The surface that this minibinder covered on its target, a lipoprotein from Dyadobacter, had three parts: an extended, leucine-rich segment near the amino terminus, the edge of a neighbouring strand, and a helix face bearing lysine and arginine. All structures and binding effects described here came from computation, not experiment.

Target sequence: MKSKNMFPIALQLTLILLTSCSNNDNLNVRVKDSDTQYTFTAQYDRGKTIAVQQYVNAMLQPNRIFADHNEQVEKDIKLTDGAAFYLESSPGDLTIEFEKQKNSKAAYSKIRKLCQGIKEVVAGK

Starting binder, 94 residues: DNLNLQYEFTPTIPANDKDDLKDFVRDIKNADSDDEAVDVIRNFFEDHSYMQDAIDEFIEEQGESGKDRFVSAVLRQVERFLAALDDDDDDDDN

A model of the two together, with the target as the first chain:
Amino acid sequence: MKSKNMFPIALQLTLILLTSCSNNDNLNVRVKDSDTQYTFTAQYDRGKTIAVQQYVNAMLQPNRIFADHNEQVEKDIKLTDGAAFYLESSPGDLTIEFEKQKNSKAAYSKIRKLCQGIKEVVAGK
Amino acid sequence: DNLNLQYEFTPTIPANDKDDLKDFVRDIKNADSDDEAVDVIRNFFEDHSYMQDAIDEFIEEQGESGKDRFVSAVLRQVERFLAALDDDDDDDDN
């Protein structure tokens, strides 16, 4: 019997990879990556806040993202090279949301490398 | 240094690749080693380059059993996805 006309154009497969469970509730990094969005979320020791903010400012020069360490930030950011993303941060917390359809592949590579560096800073590497 | 790292990927797969997913599962299960199984997975997702670095990080963070854990996680989740698709198709044809 002919099926109804519910043929989907594309299938979405969700894969979740966990490296390990840690007893340290203050050090969590989560990356969601899809064809349309990249989202980076980090929870870390509040004592790492200044290092993270300094790292972000250094990597995104000439753009200065954080004017004062320990400040809450919730805003859309557009860098001088055109890369655009949403940033939400407070002491010990940082979230970046990046839309691939609104950005170039070069912007994606830059933001992904930034977030990988943030992960290194919070992990003590 | 006790990082809890989670990757969540939602690759979009064309609807006509359902048979390719079944072949993918078979190829993983028939692999002669964990190294070969990881290669099967990398090749299947070669057009999703954002996954390749995460695969490396996941395996490295897990140590000696990292490849086995990665392969098992992928296989289990893909099999669940396929089972859900088969049930949905059968229900609609009746």

The binder's first strand ran between the leucine-rich segment and the target's edge strand, pairing with both backbones, while its helices lay against the leucines and the target helix. Each trial modified the incumbent, the best design up to that point. Residues below are the binder's unless assigned to the target.

In the first trial, p.Phe81Tyr, predicted affinity came back flat. The phenylalanine, on the fourth helix, had rested against target Gln12 and Leu13. Tyrosine kept only the leucine contact, at no evident cost, and the starting design stayed.

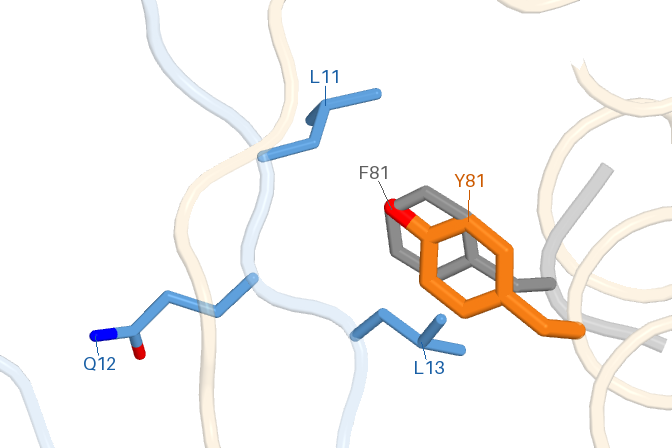
The p.Phe81Tyr site, with the old side chain gray, the new one orange, and target Leu11, Gln12 and Leu13 blue. In every panel, a dashed line is a polar contact in that particular model; the text goes by what most predictions agree on, which may be fewer bonds.

The binder with p.Gln62Ala was predicted to roughly match the incumbent and was set aside. This third-helix position exchanged contact with target Thr19 for target Leu17, suggesting that the long polar side chain was dispensable.

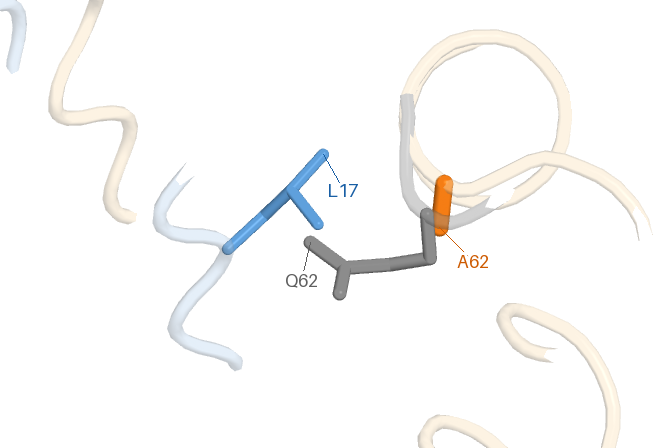
The p.Gln62Ala site beside target Leu17, with the old binder superposed on the new pose.

The substitution p.Phe9Ile rendered the binder far more potent in predicted binding. Isoleucine preserved the first strand's backbone hydrogen bond to target Leu15 but gave up the ring's packing against target Leu15, Leu17 and Asp33. Elsewhere, Leu21 reached target Phe7 and Tyr50 engaged target Asp35. A less bulky hydrophobic residue may have let the surroundings settle, although the local contacts alone did not explain the gain. This became the incumbent.

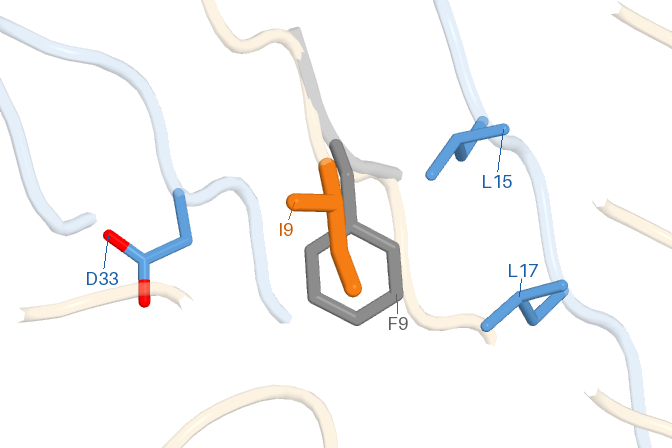
The p.Phe9Ile site with target Leu15, Leu17 and Asp33.

After p.Ile9His/p.Thr10Tyr/p.Pro11Lys/p.Leu21Tyr, expected affinity was far lower, and the complex could not be modelled reliably. Positions 9 to 11 had paired with the backbone of target Leu15, Asp33 and Leu13. Adding polarity and bulk there plausibly disrupted the pairing, but no single substitution could be blamed.

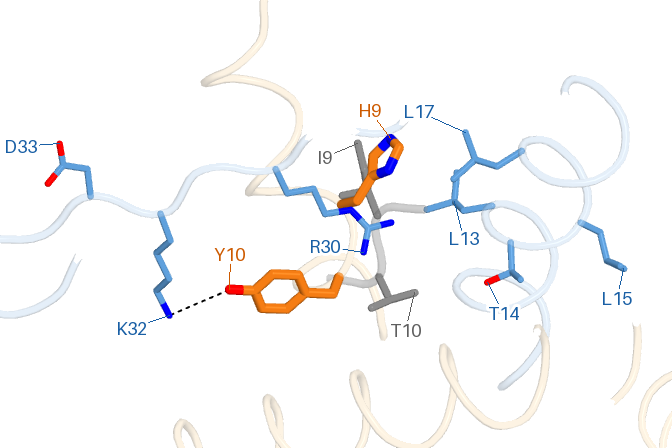
The p.Thr10Tyr/p.Ile9His sites near target Leu13, Thr14, Leu15 and Asp33.

For p.Leu5Ile/p.Phe58Tyr/p.Gln62Ala/p.Phe81Gln, computed affinity went up, and all four were carried forward. Phe58, on the third helix, had touched only target Leu17, whereas tyrosine covered target Leu17 through Thr19 and hydrogen-bonded to the backbone of target Leu18. That chemistry suits a greasy segment with exposed peptide groups. Ile5 added a hydrogen bond to target Thr19, Ala62 nestled against the same residue, and Gln81 retained contact with target Leu11. The credit belonged to the set.

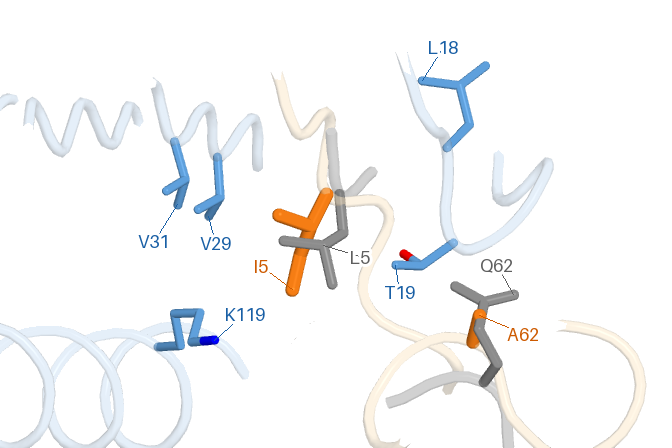
The p.Leu5Ile/p.Gln62Ala sites with target Leu18, Thr19, Val29 and Lys119.

The binder with p.Leu3Ala/p.Ile13Lys/p.Asp53Met/p.Glu57Tyr was predicted to underperform the incumbent badly. The pose shifted, Ala3 no longer reached target Lys119, and Lys13 lost the second strand's pairing with target Leu11. Both third-helix replacements found packing on the target helix, but Glu57's salt bridges to target Arg112 and Lys119 disappeared, probably a poor exchange on a basic surface.

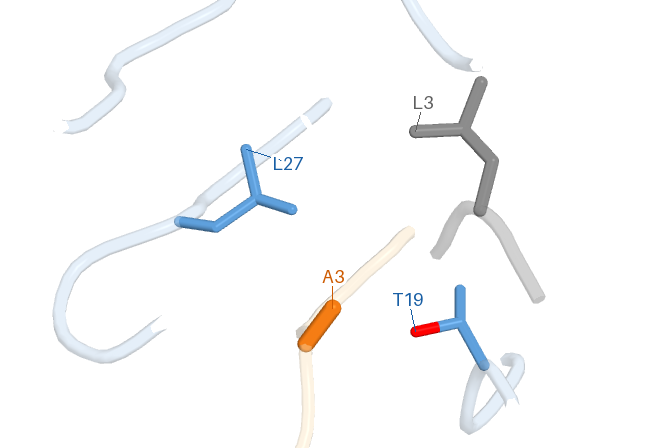
The p.Leu3Ala site with target Thr19 and Leu27, the old binder superposed on the new pose.

The substitution p.Asp93Ser made predicted binding neither appreciably stronger nor weaker and was not kept. Neither residue in this tail position held a steady contact with the target.

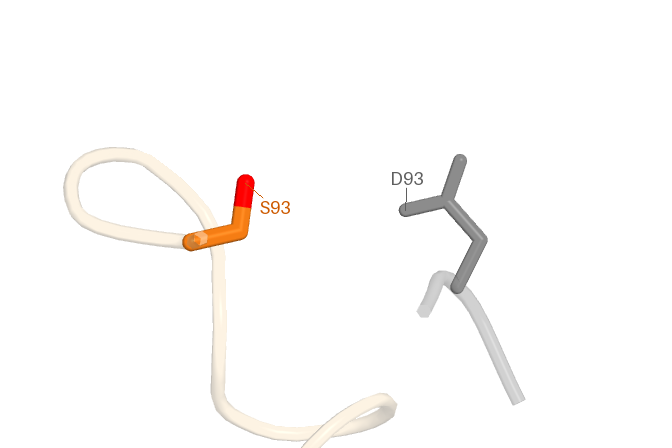
The p.Asp93Ser site, with no target residue near enough to draw.

After p.Tyr7Phe/p.Glu8Thr/p.Ile13Leu/p.Arg69Gln, modelled affinity was lower. The pairing slipped by two residues: position 7 moved from target Leu17 to Leu15, and position 13 from target Leu11 to Ile9. Thr8 lacked the glutamate's contact with target Lys32, and Gln69 lost the arginine's hydrogen bond to target Leu18. Such a repetitive segment may readily accept another register.

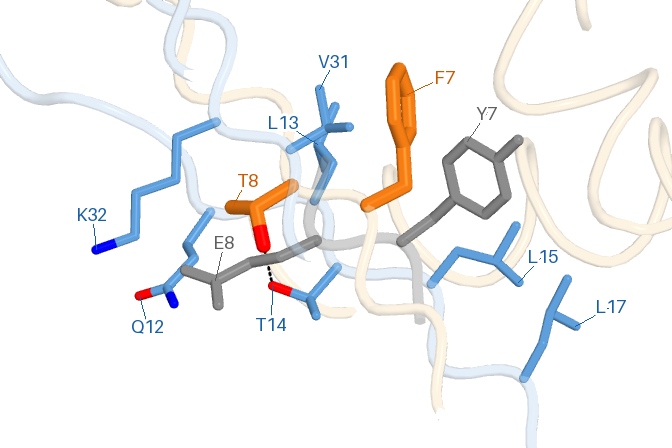
The p.Glu8Thr/p.Tyr7Phe sites with target Gln12, Thr14, Leu15, Val31 and Lys32.

With p.Pro11Ala, predicted affinity dropped sharply. In the loop between the binder's strands, alanine kept the backbone bond to target Leu13 but lost proline's packing against it, while Arg69 let go of target Leu18. Alanine probably offered too little surface here, and added flexibility may have contributed.

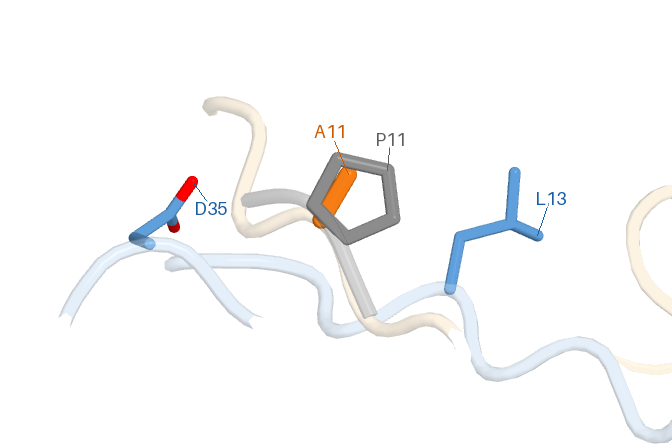
The p.Pro11Ala site with target Leu13 and Asp35.

The binder with p.Ile5Lys/p.Ile9Val/p.Thr10Trp/p.Arg69Leu fell far short of the incumbent in predicted binding and yielded no trustworthy pose. Judging from the old contacts, Lys5 would have faced a like charge in target Lys119, Trp10 might have crowded target Gln12 and Thr14, and Leu69 could not supply arginine's hydrogen bond.

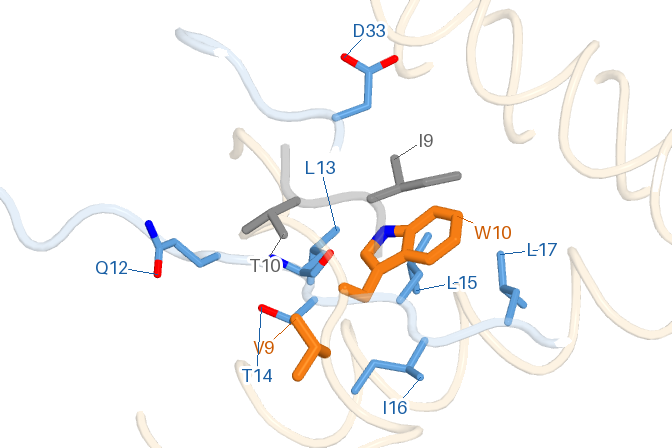
The p.Thr10Trp/p.Ile9Val sites, superposed on the earlier pose, with target Gln12, Thr14, Leu15 and Asp33.

The combination p.Asp1Ser/p.Asn16Val/p.Glu61Asp/p.Gln77Glu strengthened predicted binding and became the incumbent. Unlike the asparagine, Val16 paired with the backbone of target Ile9, extending the hold on the leucine-rich segment. The shorter Asp61 kept the salt bridge to target Lys119 without the close approach to target Glu120, presumably easing repulsion. Glu77 added packing against target Leu13, while position 1 remained free. Their separate contributions were unresolved.

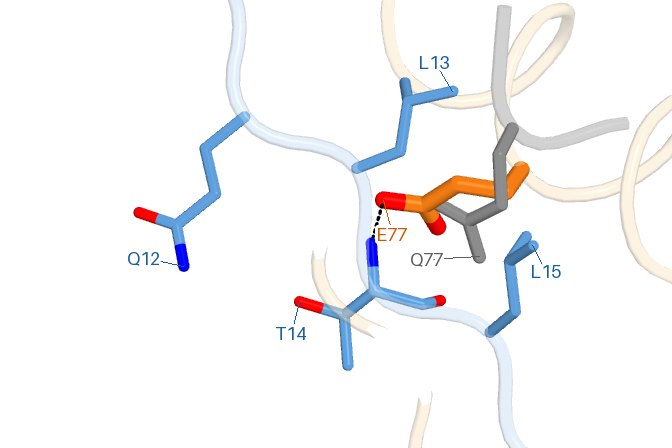
The p.Gln77Glu site with target Gln12, Leu13, Thr14 and Leu15.

After p.Pro11Phe, computed affinity was about the same, so proline stayed. Phenylalanine kept the backbone bond to target Leu13 but leaned against target Asp33, Ser34 and Asp35 instead. This replacement packing, which alanine had lacked, suggested that contact surface mattered more than proline's rigidity.

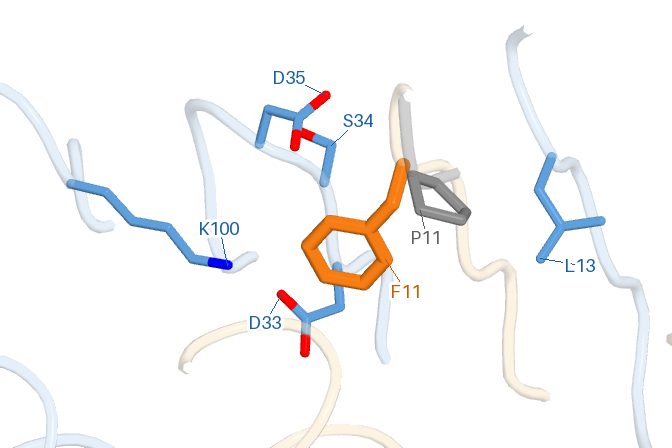
The p.Pro11Phe site with target Leu13, Asp33, Ser34 and Asp35.

For p.Pro11Lys/p.Asp56Glu/p.Tyr58Phe/p.Phe70Met, predicted affinity went down. Lys11 traded packing against target Leu13 for a salt bridge to target Asp35, and Phe58 lost the hydrogen bond to target Leu18. Either could have mattered. Met70 still touched target Leu17, and position 56 stayed out of the interface.

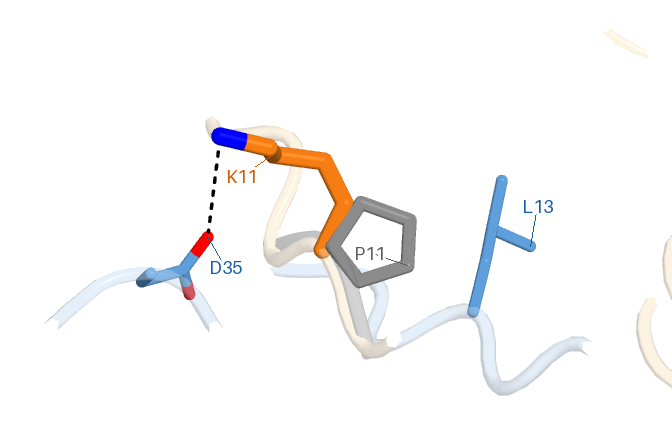
The p.Pro11Lys site with target Leu13 and Asp35.

The binder with p.Leu3Ala/p.Phe45Tyr/p.Met51Val/p.Asp53Ile was expected to bind far more weakly than the incumbent. Leu3 had spanned target Leu27, Val29, Lys119 and Ala123, and alanine reached only the first. Ile53 still touched target Arg112 but forfeited the salt bridges to it and to target Lys105. Those losses seemed likelier causes than the changes at positions 45 and 51, which had only grazed the target.

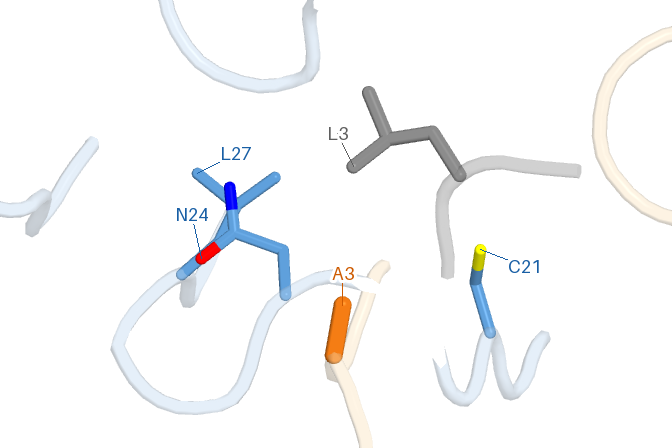
The p.Leu3Ala site with target Cys21, Asn24 and Leu27, the old binder superposed on the new pose.

The set p.Asn4Gln/p.Ile5Leu/p.Thr12Val/p.Val16Asn rendered the binder less potent in modelled binding. Val12 lacked threonine's side-chain hydrogen bond to target Asp35, and Asn16 lost the pairing with target Ile9. Gln4 switched from target Thr19 and Ser20 to the backbone of target Leu27 and Val29, apparently without compensating, while Leu5 packed much as isoleucine had.

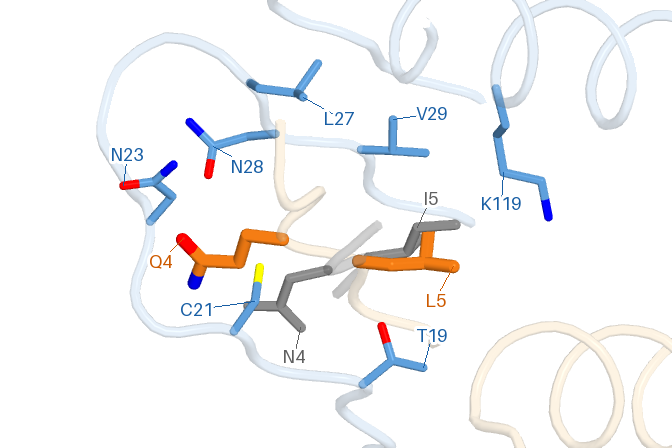
The p.Ile5Leu/p.Asn4Gln sites with target Thr19, Leu27, Val29 and Lys119.

After p.Pro14Glu, predicted affinity was essentially unchanged, and the incumbent stood. Both residues at this second-strand position merely brushed target Ile9 and Ala10, which probably explained the tolerance.

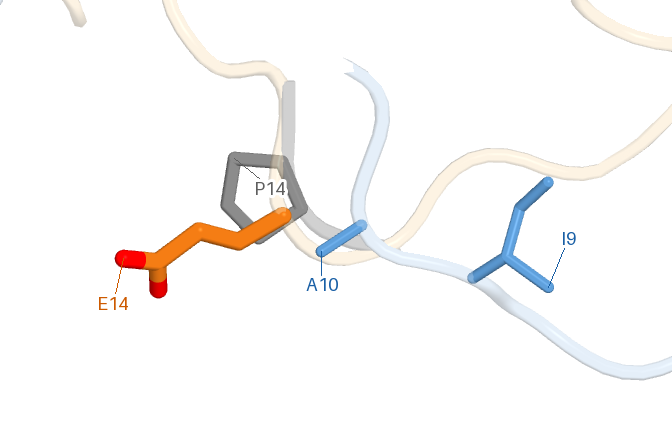
The p.Pro14Glu site with target Ile9 and Ala10.

With p.Glu8Arg/p.Pro14Met/p.Phe45Glu/p.Asp53Asn, computed affinity fell steeply, and no dependable complex emerged. Arg8 would have put a positive charge beside target Lys32, and Asn53 could not form the old salt bridges. Glu45 may also have unsettled the binder's own helical packing, whereas position 14 had little contact to lose.

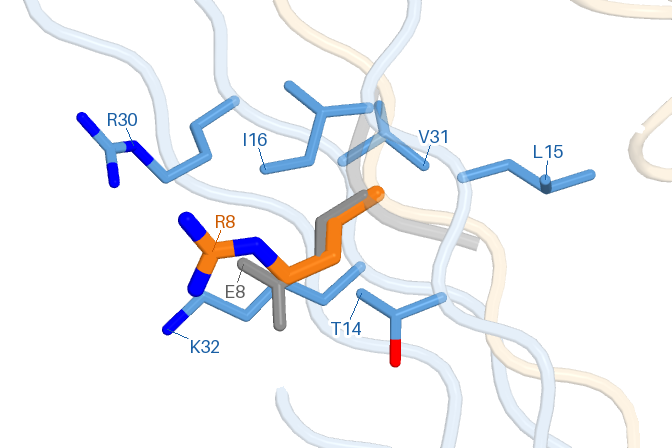
The p.Glu8Arg site with target Thr14, Ile16, Arg30 and Lys32.

The binder with p.Leu3Phe/p.Glu8Phe/p.Asp53Ser/p.Glu57Ser was predicted to trail the incumbent by a wide margin, and its placement was uncertain. The set removed acids facing target Lys32, Lys105, Arg112 and Lys119 and introduced two bulky rings. Lost charge complementarity was a plausible cause, though crowding could not be excluded.

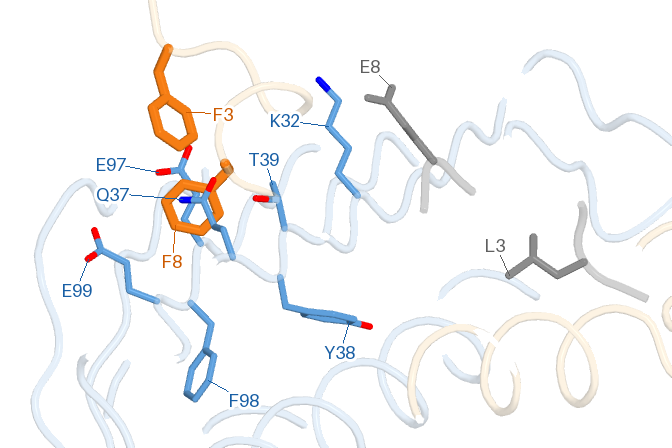
The p.Leu3Phe/p.Glu8Phe sites, superposed on the earlier pose, with target Lys32, Tyr38 and Phe98.

The combination p.Leu3Asp/p.His48Arg/p.Tyr50Gln/p.Ala54Lys made predicted binding far weaker. Asp3 retained only target Leu27, Arg48 lost histidine's hydrogen bond to target Asp35, and Gln50 gave up the ring's packing against target Lys100, Lys105 and Tyr108. Lys54 gained a salt bridge to target Asp33 but sat close to the positive target Lys100.

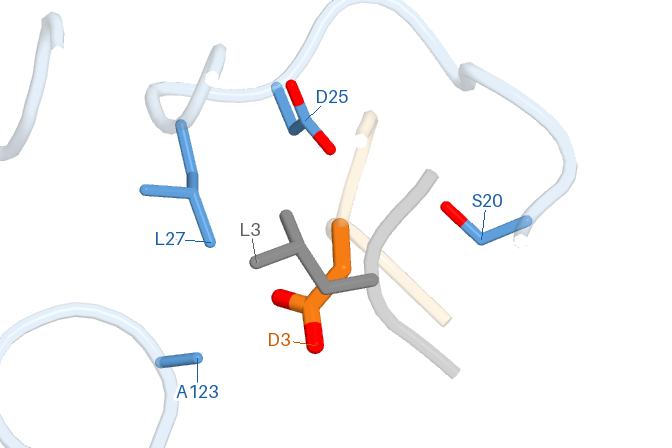
The p.Leu3Asp site with target Ser20, Asp25, Leu27 and Ala123, the old binder superposed on the new pose.

The best design overall carried p.Asp1Ser/p.Leu5Ile/p.Phe9Ile/p.Asn16Val/p.Phe58Tyr/p.Glu61Asp/p.Gln62Ala/p.Gln77Glu/p.Phe81Gln. It was predicted to bind far better than the starting design, through a confidently modelled interface.

Final sequence: SNLNIQYEITPTIPAVDKDDLKDFVRDIKNADSDDEAVDVIRNFFEDHSYMQDAIDEYIEDAGESGKDRFVSAVLREVERQLAALDDDDDDDDN

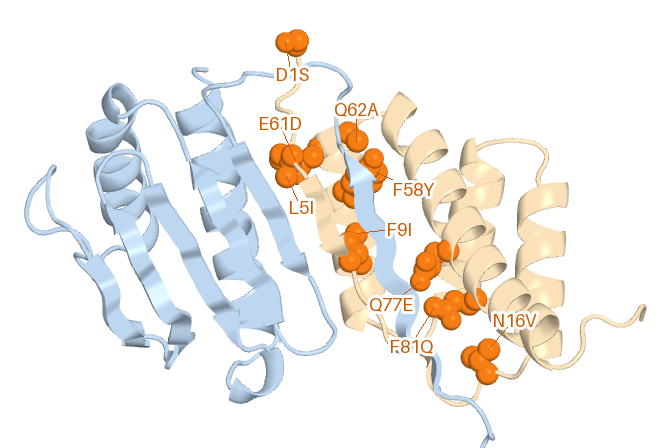
The whole final complex, with the target pale blue, the binder pale orange, and side chains that differ from the start as orange spheres.

Against this target, the predictions favored an extended binder segment, residues 5 to 16, pairing along target Ile9 to Thr19 and, on its other edge, target Val29 to Asp33. The firmest evidence, from single substitutions, supported isoleucine over phenylalanine at position 9, and proline or phenylalanine over alanine at position 11.

The remaining preferences rested on grouped substitutions. They pointed to aliphatic Leu3 and Ile5 near target Val29, Val16 at the end of the pairing, and hydroxyls at Thr12 and Tyr58 for target Asp35 and the backbone of target Leu18. The target's basic helix was best met by aromatic Tyr50 and acids at 53, 57 and 61, with Glu8 beside target Lys32. The predictions argued against removing those acids, shrinking Leu3, placing large rings at position 10, or putting lysine at positions 5, 11 or 13, and a new salt bridge did not rescue designs that gave up established packing.